# Fitting a minibinder to an ADP-ribosylglycohydrolase family protein

How does a small protein hold on to a surface that is partly oily and partly charged? This site, on an ADP-ribosylglycohydrolase family protein from Paenibacillaceae, mixes hydrophobic side chains with acidic and basic ones. A binder has to cover the former without stranding the latter, since a charge taken out of water needs a partner.

The target sequence: MHAIGRRFLQWFESKPKDVGNIIRHVLGKFDGNWFEAALLADLDLGQSAGNGSLMRCLPVALCYPELGDVERVSRIQSKMTHYDERCSQVCEAYNRIAFRILNHNEAIKDAIEAEIRQTGYESSLYAEPNCEPSGFVVHTFRWVLHILMTSNSFEEVVQKAANLGGDADTIAAIAGGLAGVYYGYNGIPERYSSQIIMKDRLHVASCRIHDWRNELGRS

The starting binder, 69 residues long: MDFDNLDETEYSVFLLDIFAPFARQFKKENPDDDGGDDDTIESLVERMIKVENDPEVLDFLEDYLDYLR

Co-folded model of the target and the binder:
């Protein structure tokens, strides 16, 4: 776990420009154990279910070839800064959706419906959330789900998220992550309708994901 | 995930997950508790032991304190 945790930190340390209140508090308490510092920060703040771990979790679904590892690592990476179980559960659900798209070629709306059924978020798929688009992870995830279910292109997802107000930039990044996985893979412009061009892009994407997974599995 | 290093880290998180509900309940019952900026899980456990009356919870907290040392 220490070696895996260090690799995740290296991947997630690209740009910590807006680390949020919970992450800043965890860093202030850090004494060599991420999880202990995260729990102490959670206890001090009382209501510290920010969306920072959700914003960063997608690479786990891209890098781990086995669903069990995706689930486990999604929860653990969240607990390194956000000990609140709601953050861990949302990260896991988000990455299960990504896993379905990447590994089972499911349509994004079908993947969302399958993972969100019976989770308490189901109403947000079909009706506008009755909450502010805030940095609270539950609010963030409800708006992300709703935007994805009511959009039909990457551009539509980003535009709707940008128009929300509140924590719109973060919601756009999170919704854009899943939209990018699905619509980027399947949204090749129609002027490249040749089966050869489409086949090449699919083959290259599959090879890169496969190589990445093999390297992690060997670690 | 059956490698020794992963088991040790996962075991520490497992224990912390068992501990967390007791710590949250303690904070609810003791809203004036303040370990300050230098607080640690070890120090928190020590404060919890001083006020805990349930012998089974006390046994866990004392074992957990030994694990943390």
């Amino acid at each position: 776990m220490h070696a895996i945790g260090r690799r995740f930190l290296q991947w997630f340390e690209s740009k910590p420009k807006d680390v949020g209140n919970i992450i800043r508090h965890v860093l202030g308490k850090f004494d060599g154990n991420w999880f202990e510092a995260a729990l102490l920060a959670d206890l001090d703040l009382g209501q510290s279910a920010g969306n920072g771990s959700l914003m960063r979790c997608l690479p786990v679904a891209l890098c781990y070839p086995e669903l069990g590892d995706v689930e486990r690592v999604s929860r653990i990476q969240s607990k390194m800064t956000h000990y609140d179980e709601r953050c861990s559960q949302v990260c896991e659900a988000y990455n299960r959706i990504a896993f379905r798209i990447l590994n089972h070629n499911e349509a994004i709306k079908d993947a969302i419906e399958a993972e969100i059924r019976q989770t308490g978020y189901e109403s947000s798929l079909y009706a506008e959330p009755n909450c502010e688009p805030s940095g609270f992870v539950v609010h963030t995830f409800r708006w992300v789900l709703h935007i994805l279910m009511t959009s039909n292109s990457f551009e539509e997802v980003v535009q709707k998220a940008a128009n929300l107000g509140g924590d719109a930039d973060t919601i756009a990044a999170i919704a854009g992550g899943l939209a990018g996985v699905y619509y980027g893979y399947n949204g090749i412009p129609e002027r490249y309708s040749s089966q050869i061009i489409m086949k090449d892009r699919l083959h290259v994407a599959s090879c890169r994901i496969h190589d990445w997974r093999n390297e992690l599995g060997r670690s | 995930m059956d490698f020794d290093n992963l088991d040790e880290t996962e075991y520490s998180v497992f224990l912390l997950d068992i501990f967390a509900p007791f710590a949250r309940q303690f904070k609810k019952e003791n809203p004036d508790d303040d370990g300050g900026d230098d607080d640690t899980i070890e120090s928190l456990v020590e404060r919890m032991i001083k006020v805990e009356n349930d012998p089974e919870v006390l046994d866990f907290l004392e074992d957990y304190l030994d694990y943390l040392r």

All structures and binding effects here are computed estimates, and only experiments could confirm them.

In the starting model, the binder's first helix lies across target F35, L39 and L43, with salt bridges to target R72, K79 and D42. Binder I41, in the second helix, adds packing nearby. Each variant is made from the best design so far and compared with it.

## D17A

What happens when an aspartate in the binder's first helix becomes alanine?

Result: D17A comes out far behind in the prediction. Binder D17 forms a salt bridge with target K79 and a hydrogen bond with target Y83. Alanine's methyl group can supply neither, which probably explains why the variant cannot be placed reliably on the target. D17 stays.

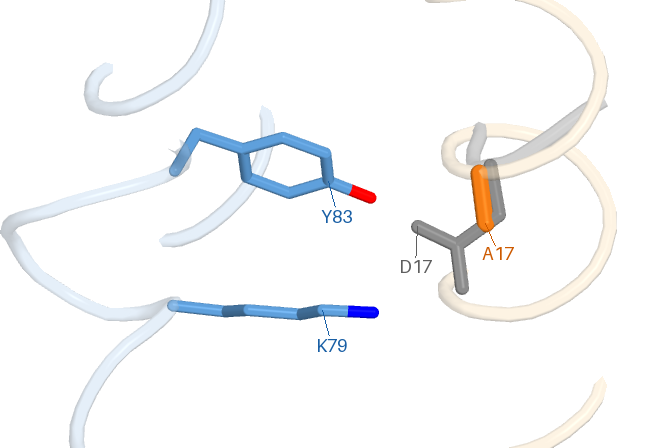
D17A is laid onto the earlier pose by target K79 and Y83, with the old side chain gray, the new one orange and target residues blue. The close-ups each come from a single predicted structure, whose polar contacts are dashed; the text counts only contacts that most of the models share.

## M1W

How does tryptophan fare as the binder's first residue?

Result: Predicted binding is greatly reduced, and M1W is dropped. Binder M1 sits ahead of the first helix with no lasting target contact, yet the variant has no dependable binding position. The contacts do not explain this.

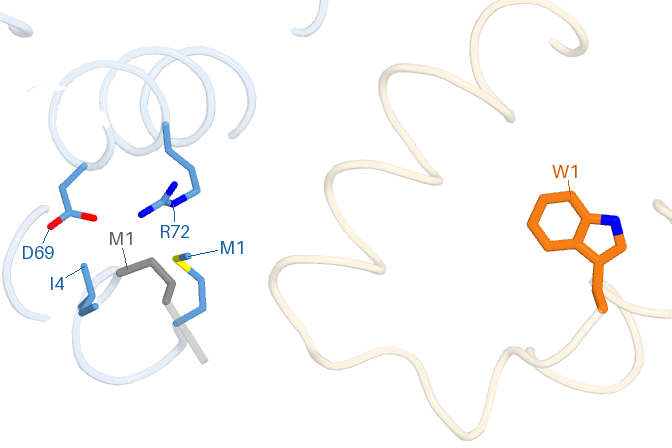
M1W is laid onto the earlier pose, with target M1, I4, D69 and R72.

## S12Q

Does it matter if a serine in the first helix becomes a longer polar residue?

Result: Predicted binding is improved, making S12Q the best design so far. Binder S12 has no steady partner, whereas Q12 hydrogen-bonds to N33 in a target loop. Glutamine's extra reach plausibly brings its amide within range. The binder also shifts, and its G36 loses a backbone hydrogen bond to target K29, so the gain reflects more than one added bond.

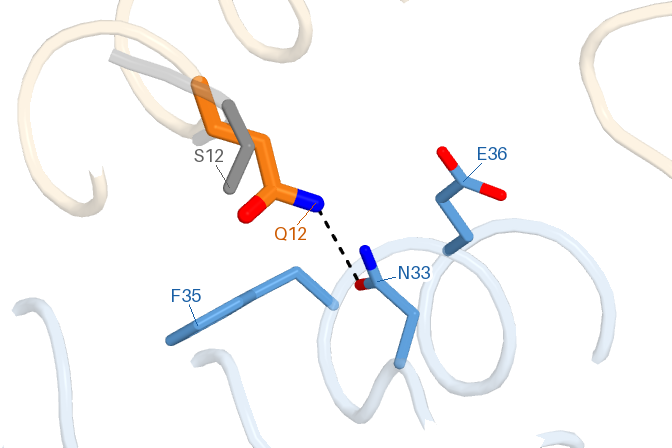
S12Q is shown with target N33, F35 and E36.

## D17A with Q12 in place

What does alanine at binder position 17 do in this new setting?

Result: The variant is far inferior by the score and is set aside. Binder D17 now lies near the like charge of target E85, so removing it could relieve some repulsion. But its bonds to target K79 and Y83 go too, and no reliable complex emerges. Those bonds appear to outweigh the unfavorable neighbor.

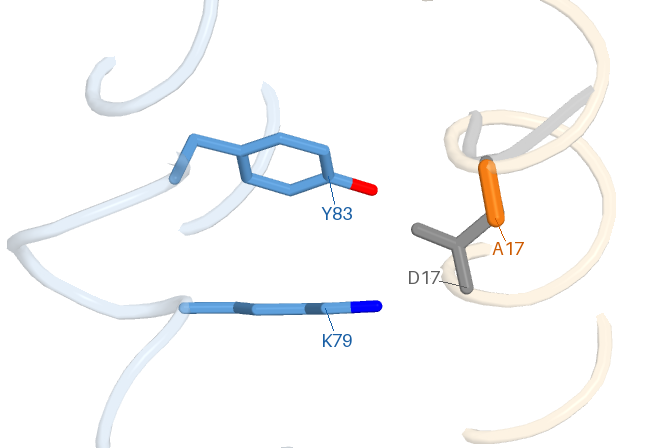
D17A is laid onto the earlier pose beside target K79 and Y83.

## T9D/R24K

What follows from adding an acid early in the first helix and exchanging one base for another farther along?

Result: Predicted binding is essentially unchanged, so neither replacement is kept. Binder T9 rests against target M1 and F35, while D9 retains only F35. Binder K24, like arginine, pairs with target D42 and packs against target L43.

The binder shifts: its L6 and E10 reach target I76 and its D7 pairs with target R72, but its K27 leaves target L43. Gains and losses may cancel, and the two replacements cannot be judged separately here.

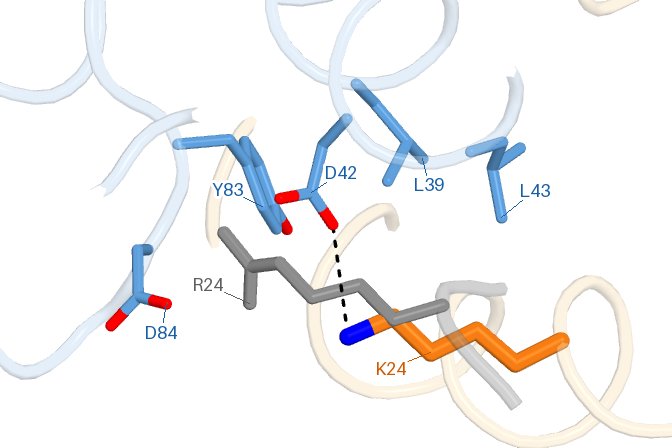
R24K is shown with target L39, D42, L43, Y83 and D84.

## T9D/D17A

Suppose the first helix gains an aspartate at position 9 and gives one up at 17?

Result: The pair falls far behind in the prediction and is discarded. The model finds no convincing placement, so the new contacts cannot be read. Net charge is preserved, but the binder's partner for target K79 and Y83 is gone. D17A alone does similar damage, making it the likelier cause.

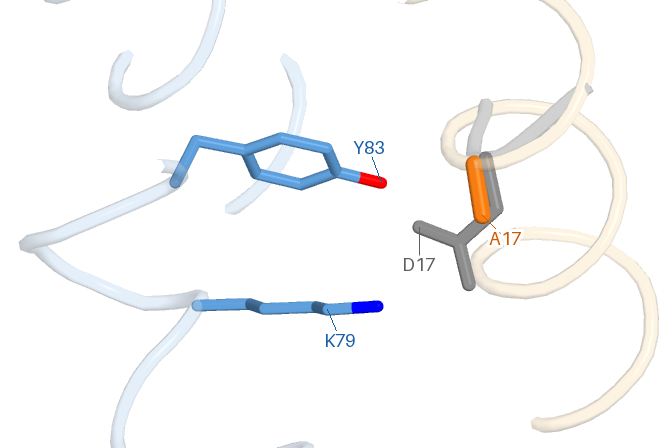
D17A, from the paired variant, is laid onto the earlier pose near target K79 and Y83.

## F14E

How does the first helix respond when an aromatic ring gives way to an acid?

Result: The prediction is about level, and F14 stays. Neither side chain at binder position 14 holds a target contact, which may be why such different chemistry is tolerated. Elsewhere, binder F3 meets target D69 and binder D17 adds a backbone hydrogen bond with target Y83, while binder T9 leaves target M1.

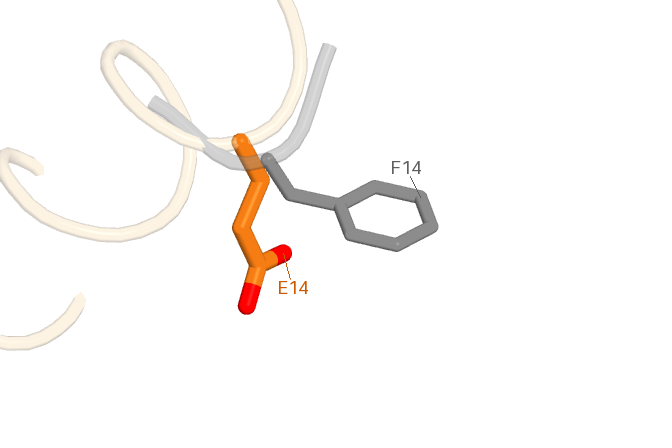
F14E is shown with no target residue close enough to draw.

## M1I

What about isoleucine, close to methionine in size, at the start of the binder?

Result: M1I is much inferior by the score and is not kept. As with tryptophan, the binder's position becomes uncertain although no steady contact has been removed. Bulk alone therefore seems an inadequate explanation.

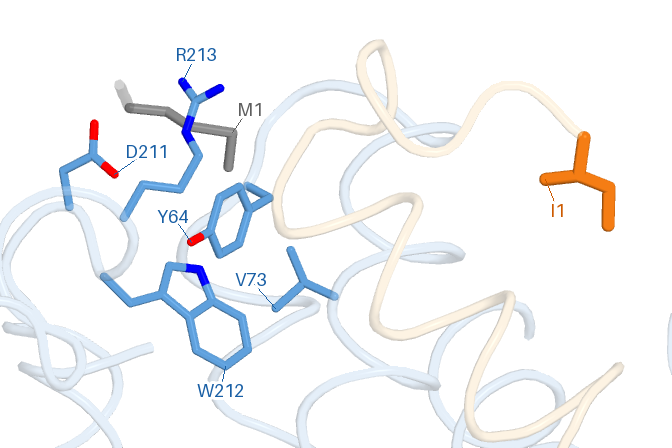
M1I is laid onto the earlier pose, with target Y64, V73, D211, W212 and R213.

## M1R

And if the binder begins with a positively charged side chain?

Result: Predicted binding is sharply reduced, so methionine remains. Binder R1 finds no steady partner either. The binder shifts, and its D17 gains a backbone hydrogen bond with target Y83. Aromatic, branched and charged replacements all fare poorly here, for reasons the contacts do not reveal.

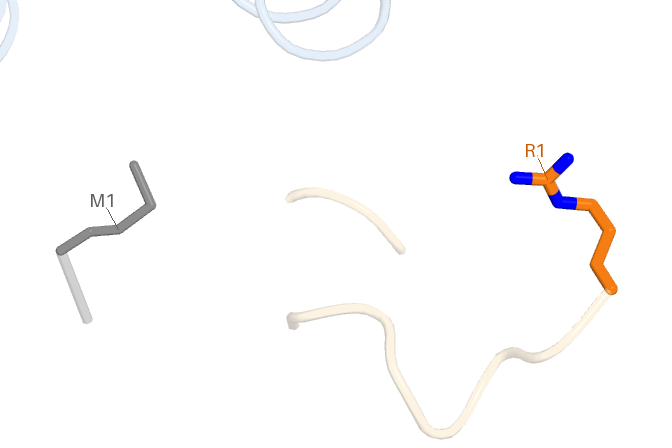
M1R is shown with the old binder laid onto the new pose and no target residue near enough to draw.

## F3W

What does a larger ring do at the beginning of the first helix?

Result: F3W roughly ties in the prediction and is not carried forward. Binder F3 has no consistent contact, while W3 reaches target Y64 and D69. Meanwhile binder T9 loses touch with target M1. Added contact at the margin of a site need not bring a predicted gain.

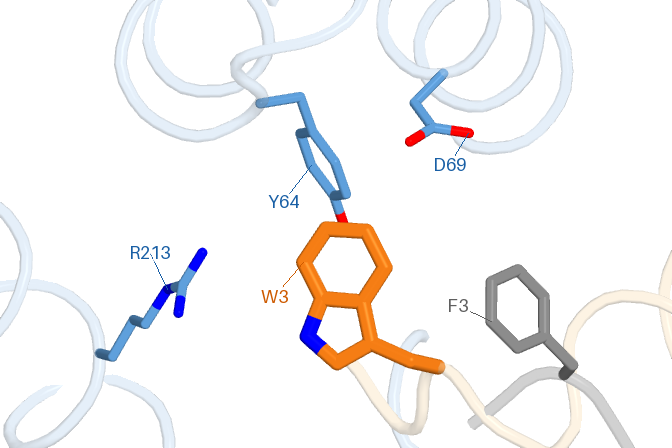
F3W is shown with target Y64, D69 and R213, the old binder laid onto the new pose.

## D17P

How does proline fare at binder position 17?

Result: It comes out far behind in the prediction, and D17 is retained. The side-chain bonds to target K79 and Y83 are impossible for proline, and no trustworthy placement results. Proline may also distort the helix, but alanine suits helices and fares similarly, so the missing carboxylate is the simpler explanation.

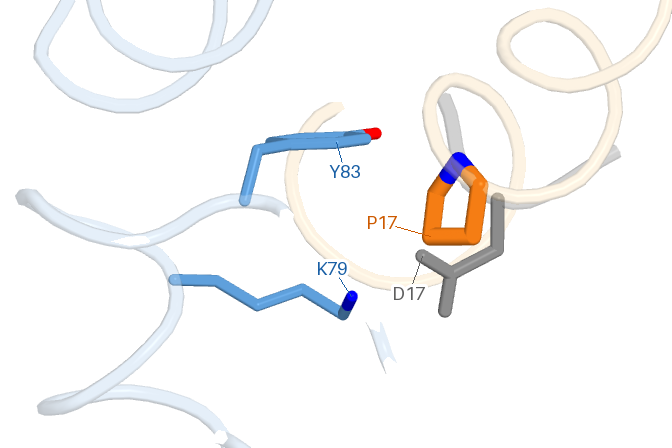
D17P is shown with target K79 and Y83.

## V13I/I18K

What comes of enlarging one hydrophobic residue in the first helix while turning another into lysine?

Result: The variant is superior by the score and becomes the best design so far. Binder V13 packs against target F35, and I13, one carbon larger, also reaches target I76. Binder position 18 has no steady contact before or after, while binder D17 gains a backbone hydrogen bond with target Y83. Fuller hydrophobic packing is an attractive explanation, but neither replacement is tested alone.

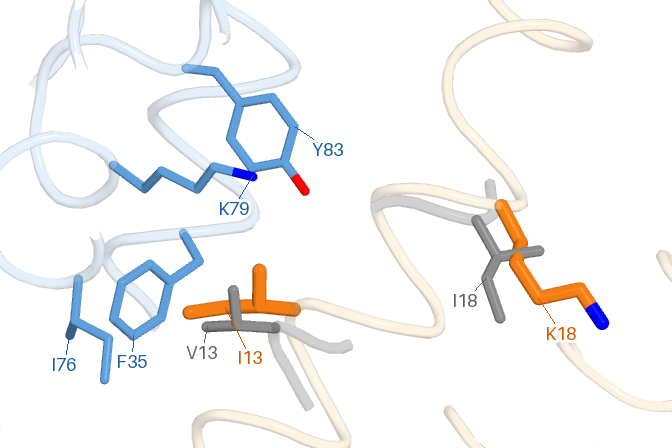
V13I/I18K is shown with target F35, I76, K79 and Y83.

## A20M/I41A

What if a side chain grows in the first helix while one shrinks in the second?

Result: Predicted binding is greatly reduced, and both replacements are dropped. Binder A20 touches only target L39, whereas M20 also spreads over target D42, L43 and Y83. Binder I41 covers target E36, L39 and L40, but A41 keeps only E36.

Binder L16 also loses target E36 and Y83, while binder L6, D7 and T9 gain contacts around target R72 and I76. Methionine may crowd the interface, alanine may uncover the leucines, or both.

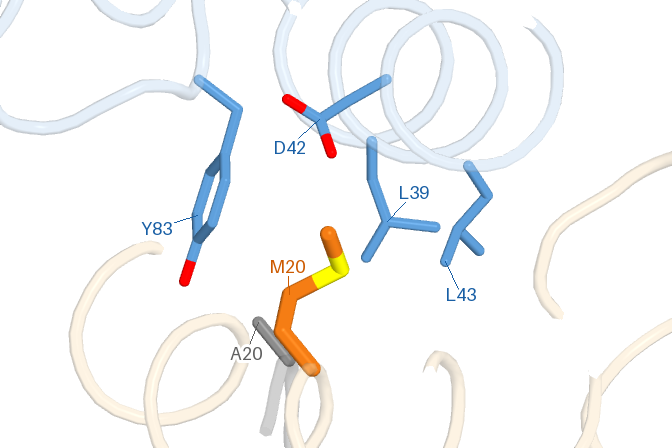
A20M is shown with target L39, D42, L43 and Y83.

## T40A

Does it matter if the loop threonine just before the binder's second helix becomes alanine?

Result: T40A trails by a wide margin in the prediction and is discarded. Binder T40 only grazes target D31 and L40, yet the variant cannot be positioned with confidence. Threonine often caps the start of a helix through its hydroxyl, so it may support neighboring binder I41. The contacts themselves do not establish this.

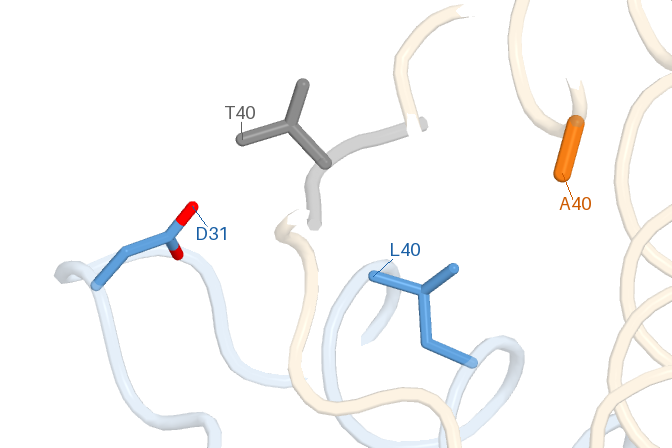
T40A is laid onto the earlier pose near target D31 and L40.

## T9D

What does aspartate at binder position 9 do as a single replacement?

Result: T9D comes out ahead in the prediction and is now the best design so far. Binder position 9 keeps target F35 and trades target M1 for I76. Binder L6 settles against target R72 and V73, and binder D7 forms a salt bridge with R72, while binder R24 loses its packing on target L43.

D9 makes no salt bridge itself, so the benefit may come from reseating this end of the helix. The level outcome of T9D/R24K involves both another replacement and a different parent, either of which could account for the contrast.

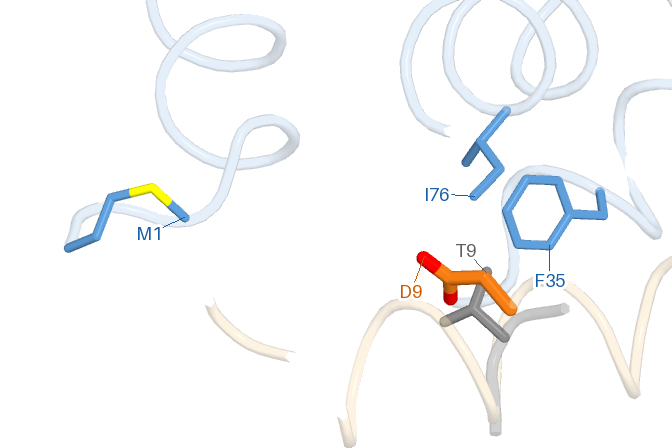
T9D is shown with target M1, F35 and I76.

## R24D

What happens when the charge at binder position 24 is reversed?

Result: Predicted binding is reduced, so R24 stays. Arginine pairs with target D42, whereas the short, acidic D24 only brushes target L43. Binder F3 picks up target H2 and I4, apparently without making up for the lost salt bridge. Together with lysine's ability to keep that bridge, this suggests a preference for a long, positive side chain.

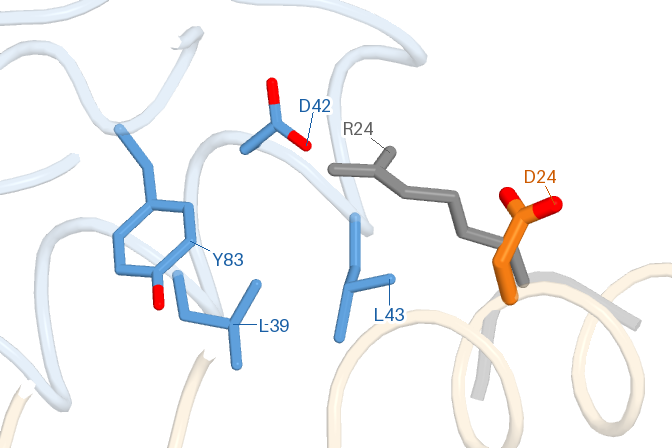
R24D is shown with target L39, D42, L43 and Y83.

## P21F

How does replacing the proline within the first helix with phenylalanine turn out?

Result: The score is much the same, and P21F is not adopted. Neither residue steadily touches the target. Binder I13 gains a backbone hydrogen bond with target Y83 and binder D17 packs against that tyrosine, but these adjustments bring no clear predicted benefit.

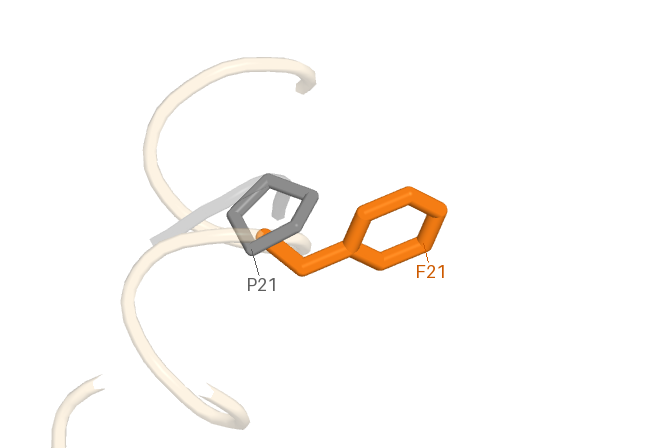
P21F is shown with no target residue close enough to draw.

## T40A with D9 in place

What does alanine at binder position 40 do now that T9D is included?

Result: The variant is far inferior by the score, and T40 is retained. Threonine makes only a glancing contact with target L40, yet without it the modelled complex is again unreliable. The repeat is consistent with a structural role in the binder's loop.

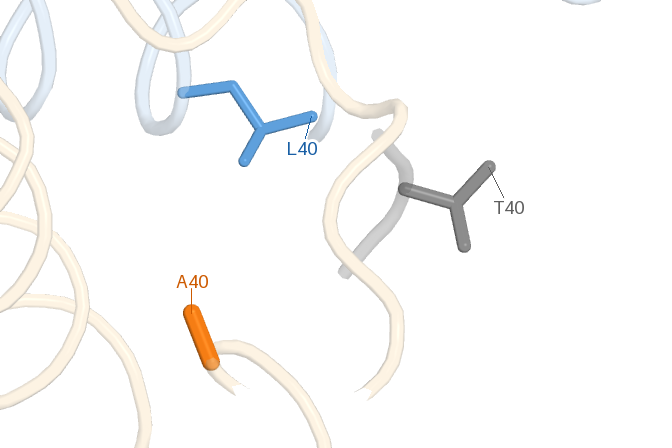
T40A is laid onto the earlier pose beside target L40.

## The design with T9D/S12Q/V13I/I18K

The best design overall carries these four replacements. It comes out far ahead of the start in the prediction, with a confidently modelled interface that again includes the backbone hydrogen bond from binder G36 to target K29.

Its sequence: MDFDNLDEDEYQIFLLDKFAPFARQFKKENPDDDGGDDDTIESLVERMIKVENDPEVLDFLEDYLDYLR

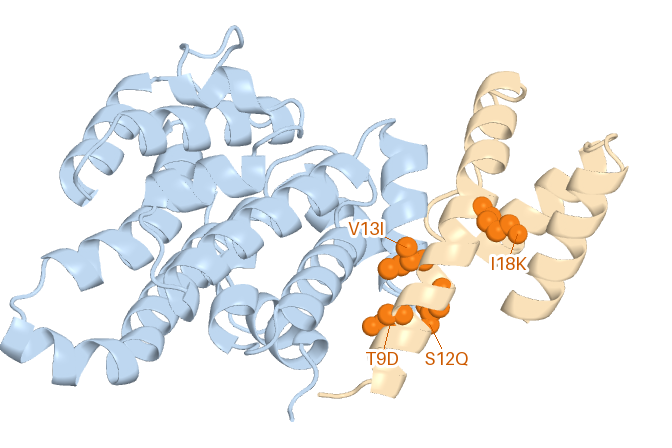
The whole final complex shows the target in pale blue, the binder in pale orange and the side chains that differ from the start as orange spheres.

## What this target wants from a binder

The predictions favor a helix that covers the hydrophobic surface with well-fitted side chains. Binder I13 spans target F35 and I76, and binder L16 spans target F35 and L39. Binder F19, A20 and A23 continue the cover over target L39 and L43, while I41 reaches target L39 and L40 from the second helix.

Around that core, the predictions favor matched polar partners. Aspartate at binder 17, serving target K79 and Y83, has the strongest support. Glutamine at binder 12 reaches target N33, and a base at binder 24 meets target D42. Aspartate at binder 9 accompanies an arrangement in which binder L6 packs on target R72 and V73 while binder D7 and E10 pair with R72.

The predictions argue against removing the carboxylate at binder 17, making 24 acidic, or combining a larger residue at 20 with a smaller one at 41. They also favor keeping binder M1 and T40, despite their scant contact with the target, and show little to gain from the replacements tried at binder 3, 14 and 21.